User: My target is elongation factor P from Acidobacteriota, possibly a single domain of it.

Target sequence: MSCRPASFLYNDAHGFHFMDEKSYDQATFSEDAVDADRGYLKEGGSLQVLKYNGNPVSLQLPQYVELAVVSADLGLRGDTAAGVATKQATLETGLSVRVPLFIKEGELVRVNTQTGEVAGRA

Starting nanobody: QVQLQESGGGLVQAGGSLRLSCAASGSSVSTNYVTWYRQAPGKQREWVATMKIDGSTDYASSVEGRFTLSRDNAKNTVYLQMNSLKPEDTAVYYCNLYTERGDYWGQGTQVTVSS

Predicted starting complex, target first:
């Protein structure tokens, strides 16, 4: 079992394509294989590809990724009973998250890939 | 009006502990995100840990399990407890308060971990 640093290239009808950062060998994963991870895969983003006997078997996401906000809801006051105000936002990968009201489109946020929660601005 | 003061840095031997404080005035640590960053000489500033408004915390993988955030709302202060310190933790540690009015930074506190 080896862990290889790789970059996400793109997805197409054939699957999700990754490139080893040193060898430039490519690996392709099916949509089913990346389903839960898709929201964290940004073009050019770094991660690890786990290999067994030279064959790609799984992805290992970094614990945090930085993703840009591409749309955000209106900053409605009083979104929570505790007075903590958050709003829905969509990130460049299509991931839907809650962010503080002052986060705007174009800002880069740090996302915990294990919880799906925003850890703040990058 | 918003001011942050970091304290608690110093020289410590590897394996030792320090507790950093970030005391805020002019804005509240309980209604804003408080983040610690660090910067070693010749390196880019790196994210260390974040205390979110609800009190939940996130940590960089290099410090998880060794560093712990806590918050004292009555003193308007966030603490970073740093245990099992390594020479690689040597840096100036900065506190950042992220608010709807903008970002605010302290002046930093030096942490030096000797081997």
């Amino acid at each position: 079992m080896s862990c290889r640093p790789a970059s996400f290239l793109y997805n197409d009808a054939h699957g999700f394509h990754f490139m080893d950062e040193k060898s430039y060998d490519q690996a392709t994963f099916s949509e089913d294989a990346v389903d839960a991870d898709r929201g964290y895969l940004k073009e050019g983003g770094s991660l690890q590809v786990l290999k067994y006997n030279g064959n790609p078997v799984s992805l290992q996401l970094p614990q945090y990724v930085e993703l840009a906000v591409v749309s955000a809801d209106l900053g409605l006051r009083g979104d929570t009973a505790a007075g903590v105000a958050t709003k829905q936002a969509t990130l460049e990968t299509g991931l839907s998250v809650r962010v503080p009201l002052f986060i705007k489109e174009g800002e880069l946020v740090r996302v915990n890939t294990q919880t799906g929660e925003v850890a703040g601005r990058a | 009006q918003v001011q942050l003061q970091e304290s608690g840095g110093g020289l410590v031997q590897a394996g030792g502990s320090l507790r950093l404080s970030c005391a805020a005035s002019g804005s509240s640590v309980s209604t804003n995100y408080v983040t610690w960053y660090r910067q070693a000489p010749g390196k880019q500033r790196e994210w260390v840990a974040t205390m979110k408004i609800d009190g939940s915390t996130d940590y960089a993988s290099s410090v998880e399990g060794r560093f712990t955030l806590s918050r004292d709302n009555a003193k308007n202060t966030v603490y970073l407890q740093m245990n099992s310190l390594k020479p690689e933790d040597t840096a100036v540690y900065y506190c950042n308060l992220y608010t709807e009015r903008g970002d605010y930074w302290g002046q930093g506190t030096q942490v030096t971990v000797s081997s």

Where is the site?

Model: It spans strands and loops in the target's C-terminal half. Every structure and outcome here is computed rather than measured. Numbering runs sequentially along each chain, without an antibody scheme.

User: Is Y to W at binder position 98, in CDR3, an upgrade or a downgrade?

Model: Y98 has no dependable contacts, since the starting design cannot be placed reliably. The replacement is a large predicted upgrade and becomes the current lead. W98 rests against target F102, I103, G120 and R121, where its broader ring probably covers more nonpolar surface.

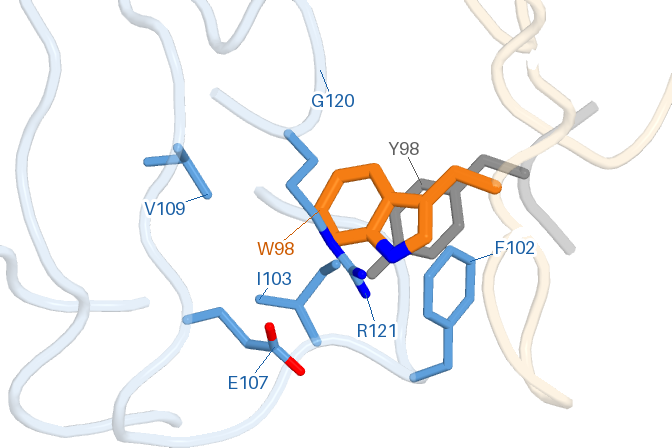
Y to W at position 98, with the old side chain gray, the new one orange, and target residues including F102, I103 and R121 blue. The close-ups each come from a single predicted structure, whose polar contacts are dashed; the discussion ignores those that don't recur across predictions.

User: Do T to L at position 31, I to Y at 53 and T to S at 99 improve binding?

Model: In CDR1, T31 has no consistent partner; in CDR2, I53 touches target V84 and P100; in CDR3, T99 grazes target F102. Yes, predicted binding improves greatly, and all three carry forward. L31 reaches target V84, Y53 adds target T86, and S99 still grazes F102. Binder Y33 gains target I103, and framework Y37 hydrogen-bonds to target R121's backbone. Fuller packing may help, but no single replacement can take the credit.

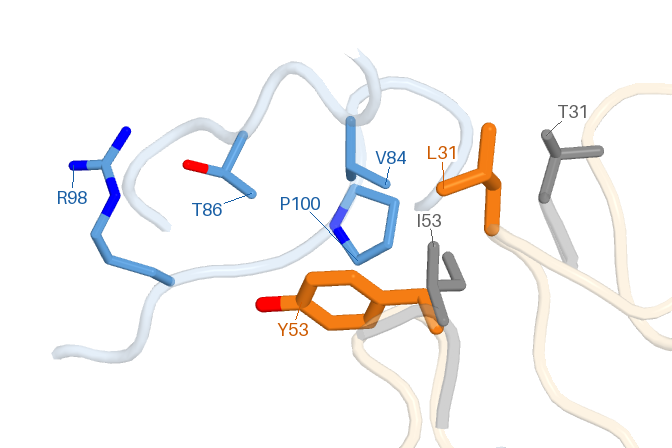
I to Y at position 53 and T to L at 31, with target V84, T86 and P100.

User: Should I prioritize K to Y at position 52, D to E at 54 and W to E at 98?

Model: In CDR2, K52 touches target A119 and salt-bridges target E117, which lies near the binder's like-charged D54. W98 covers target F102, I103, E107, V109, G120 and R121. No, predicted binding falls sharply. No reliable pose remains, plausibly because both the ring and the salt bridge disappear.

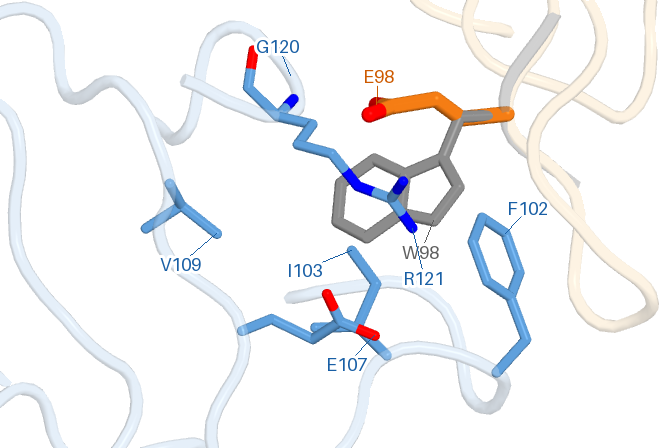
W to E at position 98, overlaid on the earlier pose, with target F102, I103 and V109.

User: With K to S at position 52, Y to I at 53 and S to T at 99, is the binder stronger or weaker?

Model: K52 pairs with target E117, Y53 meets target V84, T86 and P100, and S99 brushes target F102. Much weaker, by prediction. The binder shifts, and none of the new residues holds a contact. The CDR2 losses probably matter, though this step cannot separate them.

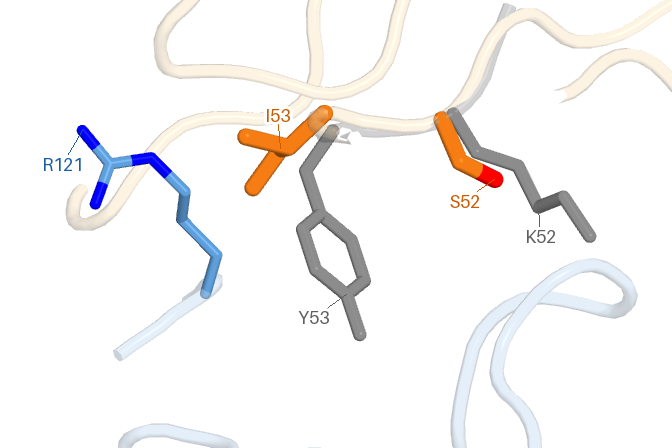
Y to I at position 53 and K to S at 52, with target R121 and the old binder overlaid on the new pose.

User: How would Y to N at position 53 fare alone?

Model: Y53 lies against target V84, T86 and P100. The variant is expected to fare far worse than the current lead. N53 finds no stable partner, and binder L31 and Y33 lose packing, although K52 gains a hydrogen bond to target V118's backbone. Asparagine seems too small and polar here.

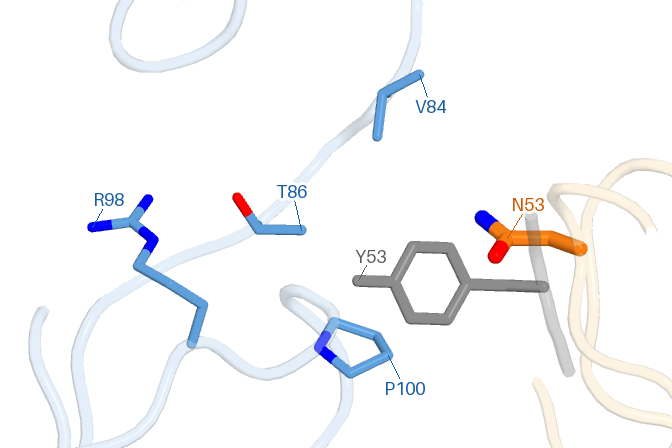
Y to N at position 53, with target V84, T86 and P100.

User: Characterise Y to R at position 33, T to N at 50 and Y to F at 53.

Model: Y33 spans target P100, F102, I103, A119 and G120. T50, in CDR2, hydrogen-bonds to target A119's backbone, and Y53 covers the target's V84 patch. The predicted effect is strongly unfavourable. With no dependable pose and three replacements, phenylalanine itself cannot be judged.

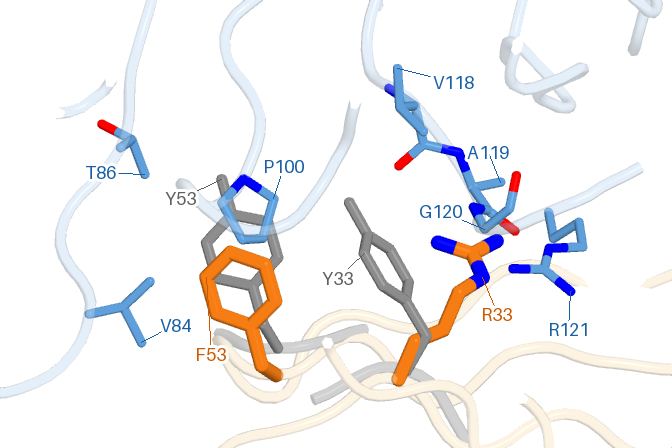
Y to R at position 33 and Y to F at 53, overlaid on the earlier pose, with target V84, P100 and A119.

User: Is Y to R at position 53 an upgrade or a downgrade?

Model: Y53 touches target V84, T86 and P100. This is a large predicted downgrade. R53 keeps only V84, and binder Y33 and K52 lose some packing. A flexible, charged chain apparently cannot substitute for the ring.

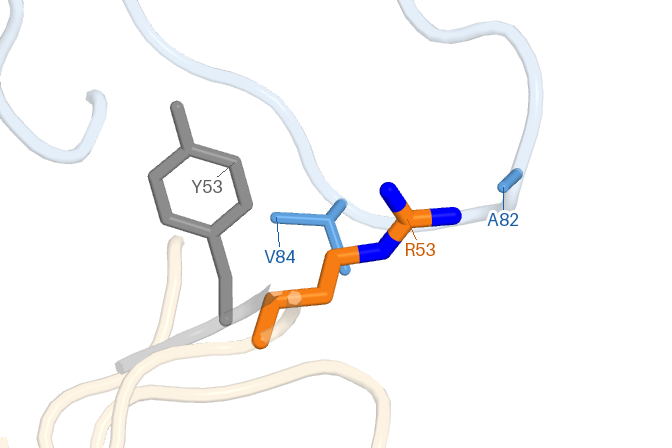
Y to R at position 53, with target A82 and V84 and the old binder overlaid on the new pose.

User: Does D to F at position 58 make the binder stick better?

Model: D58, in CDR2, hydrogen-bonds to target Y64 and N112 and contacts Y64 and A119. Yes, predicted binding improves, making this the current lead. F58 sits against target Y64, E117 and A119. Aromatic packing may outweigh the lost hydrogen bonds, even as binder Y33 releases target F102 and I103, and binder Y37 loses its bond to target R121.

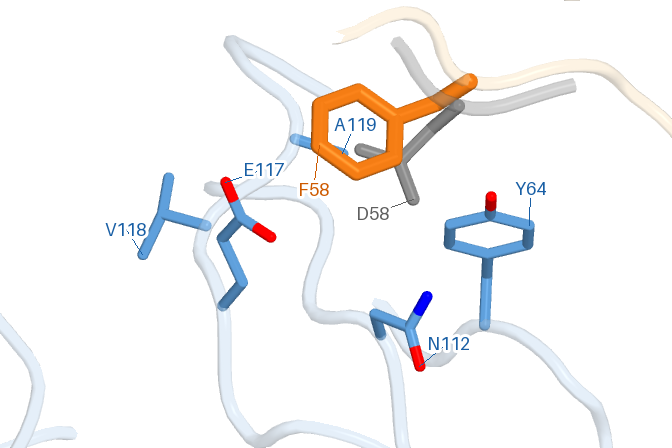
D to F at position 58, with target Y64, N112, E117 and A119.

User: Should I prioritize D to E at position 103?

Model: Binder D103, in CDR3, salt-bridges target R121. No, modelled binding drops steeply. E103 keeps the bridge and adds packing against target F102 and R121, but the pose moves and binder Y33 loses target A119 and G120. The extra length may disturb the wider fit.

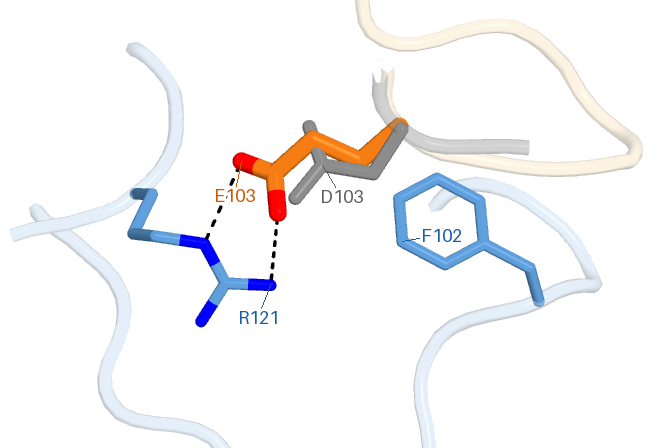
D to E at position 103, with target F102 and R121 and the old binder overlaid on the new pose.

User: Would S to W at position 99 give a stronger or weaker binder?

Model: S99 only skims target F102. Far weaker, in the prediction. W99 reaches target P100, V109 and G120, but the binder repositions, separating L31 from target V84 and T50 from target A119. The added bulk probably displaces existing contacts.

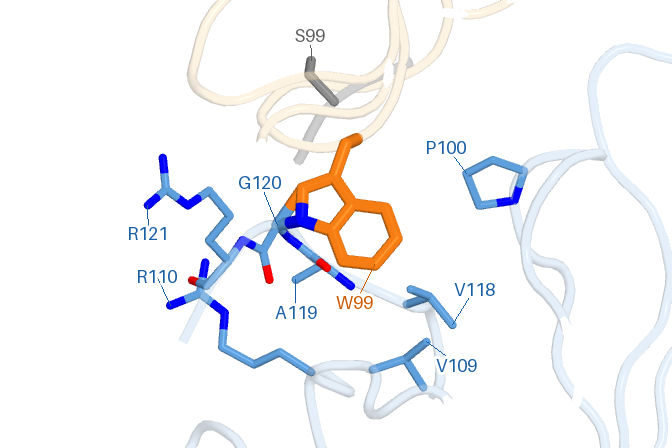
S to W at position 99, with target P100, V109 and G120 and the old binder overlaid on the new pose.

User: How would T to L at position 50 fare?

Model: T50 touches target A119 and hydrogen-bonds to its backbone. Predicted binding is much worse than the current lead's. No trustworthy pose emerges, perhaps because leucine is bulkier and lacks the hydroxyl.

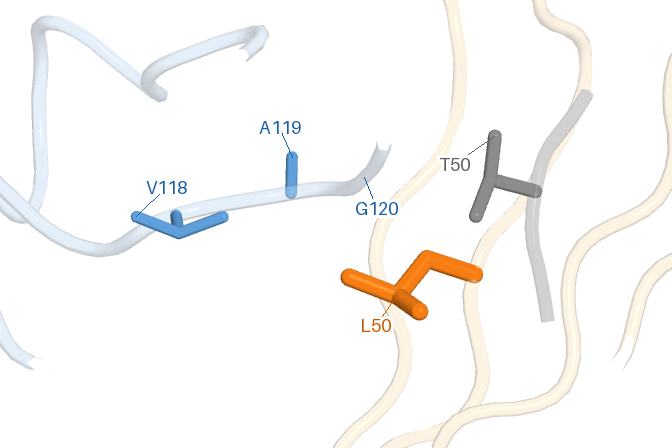
T to L at position 50, with target V118, A119 and G120.

User: Characterise W to M at position 98.

Model: W98 covers target F102, I103, E107, V109, G120 and R121. Very unfavourable: computed binding suffers. M98 misses E107 and V109, and binder Y37 loses its hydrogen bond to target A122. Hydrophobicity seems insufficient without tryptophan's breadth.

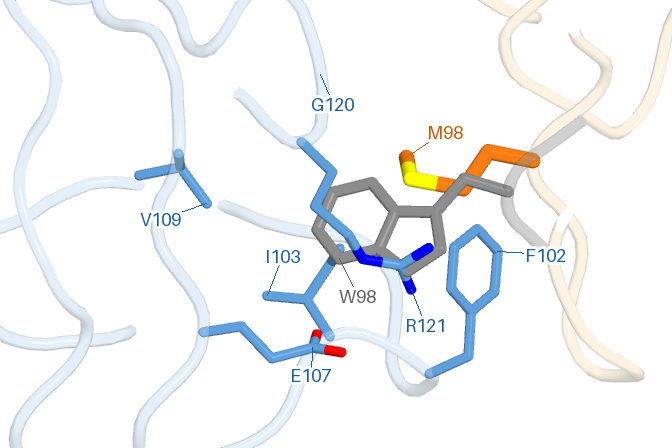
W to M at position 98, with target F102, E107 and V109.

User: Are W to Y at position 98, S to F at 99 and E to M at 100 an upgrade together?

Model: All three original CDR3 residues touch target F102, S99 only faintly. They make a large predicted downgrade. The binder cannot be placed reliably; losing tryptophan is a plausible but unisolated cause.

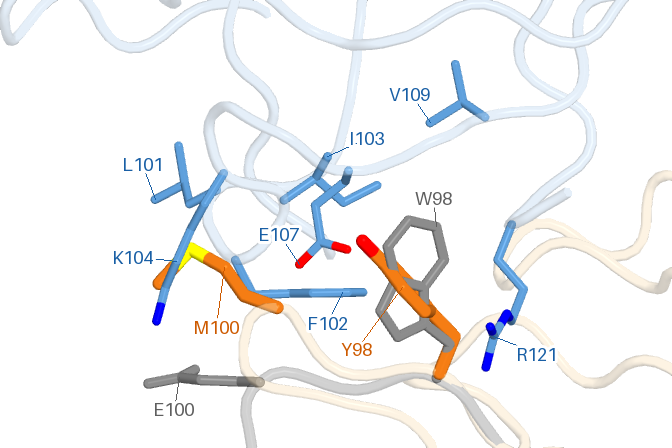
W to Y at position 98 and E to M at 100, overlaid on the earlier pose, with target F102 and I103.

User: Does Y to R at position 33 improve binding on its own?

Model: Y33 rests on target P100, A119 and G120. No, predicted binding becomes much worse. No credible pose remains, suggesting that this uncharged surface suits a ring better than a charge.

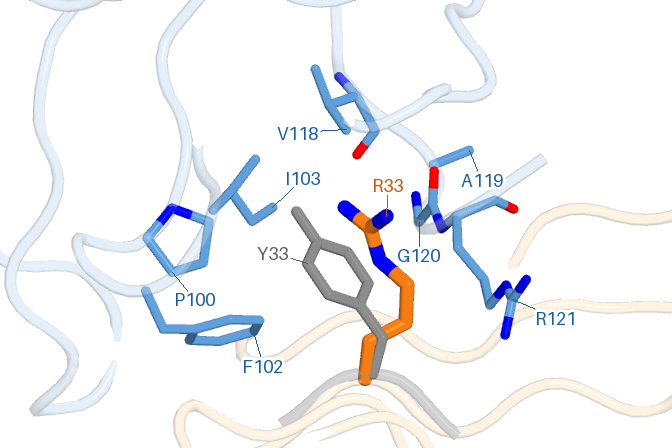
Y to R at position 33, overlaid on the earlier pose, with target P100, A119 and G120.

User: Should I prioritize D to E at position 54?

Model: D54 sits near target E117, another negative residue. There is no particular reason to: predicted binding is about unchanged, and the current lead stays. E54 remains near E117, so any repulsion presumably persists.

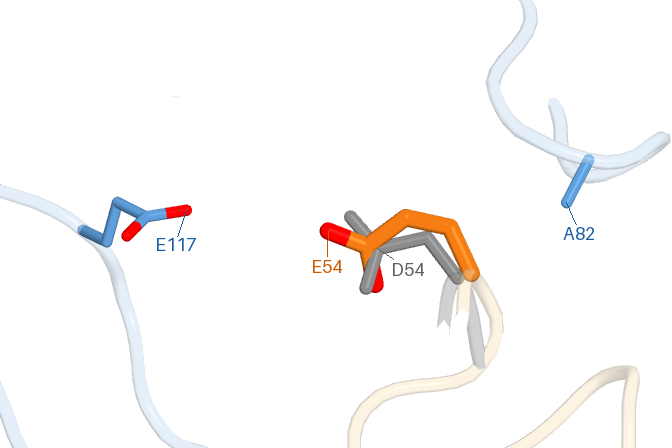
D to E at position 54, with target A82 and E117.

User: Is the binder stronger or weaker with Y to V at position 53?

Model: In the current lead, Y53 contacts target A81, V84 and P100. Much weaker, as modelled. V53 retains only V84 and the pose shifts, so valine is probably too short to span the patch.

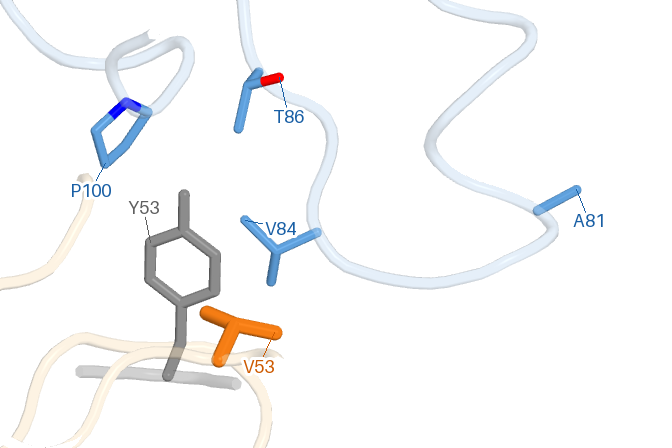
Y to V at position 53, with target A81, V84 and P100.

User: How would Y to N at position 53, W to V at 98 and E to L at 100 fare?

Model: Y53 covers the target's V84 patch, while W98 and E100 meet target F102. The expected result is far worse than the current lead. No convincing pose forms, plausibly because two large rings go at once.

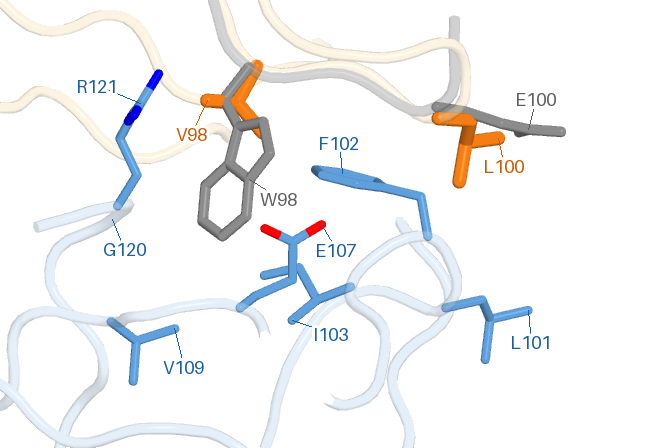
W to V at position 98 and E to L at 100, overlaid on the earlier pose, with target F102 and I103.

User: Characterise K to L at position 52, Y to A at 53 and W to D at 98.

Model: K52 salt-bridges target E117, while Y53 and W98 cover the target's V84 and F102 patches. Predicted binding suffers heavily. In a shifted pose, L52 grazes target V118 through G120, and A53 holds nothing. D98 touches target F102 and salt-bridges target R121, which apparently cannot offset the combined losses.

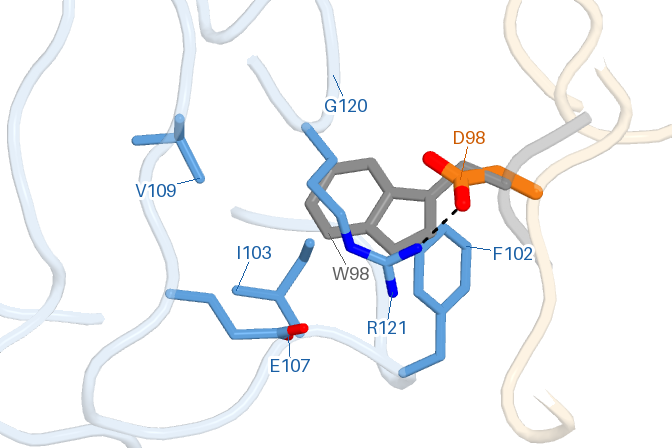
W to D at position 98, with target F102 and R121.

User: Which design comes out best?

Model: The one carrying L31, Y53, F58, W98 and S99. It has a confidently modelled interface and far better predicted binding than the start.

Its sequence: QVQLQESGGGLVQAGGSLRLSCAASGSSVSLNYVTWYRQAPGKQREWVATMKYDGSTFYASSVEGRFTLSRDNAKNTVYLQMNSLKPEDTAVYYCNLWSERGDYWGQGTQVTVSS

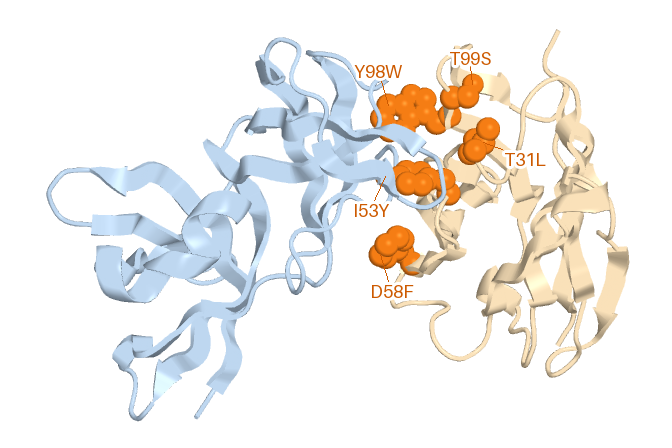
The whole final complex, with the target pale blue, the binder pale orange and side chains differing from the start as orange spheres.

User: What does this target want from a binder?

Model: The predictions favor aromatic side chains at four binder positions: W98 on the target's F102, I103 and V109 patch, Y53 on its A81, V84 and P100, Y33 on its P100, A119 and G120, and F58 on its Y64. Binder L31, E100 and framework W47 add packing, though none is tested alone.

They also favor keeping the polar fit: a small hydroxyl-bearing residue at binder position 50 for target A119's backbone, binder Y37 for target A122's backbone, and salt bridges from binder K52 and D103 to target E117 and R121.

They disfavor smaller or charged residues at binder positions 53 and 98, arginine at 33, bulk at 50 or 99, and a longer acid at 103.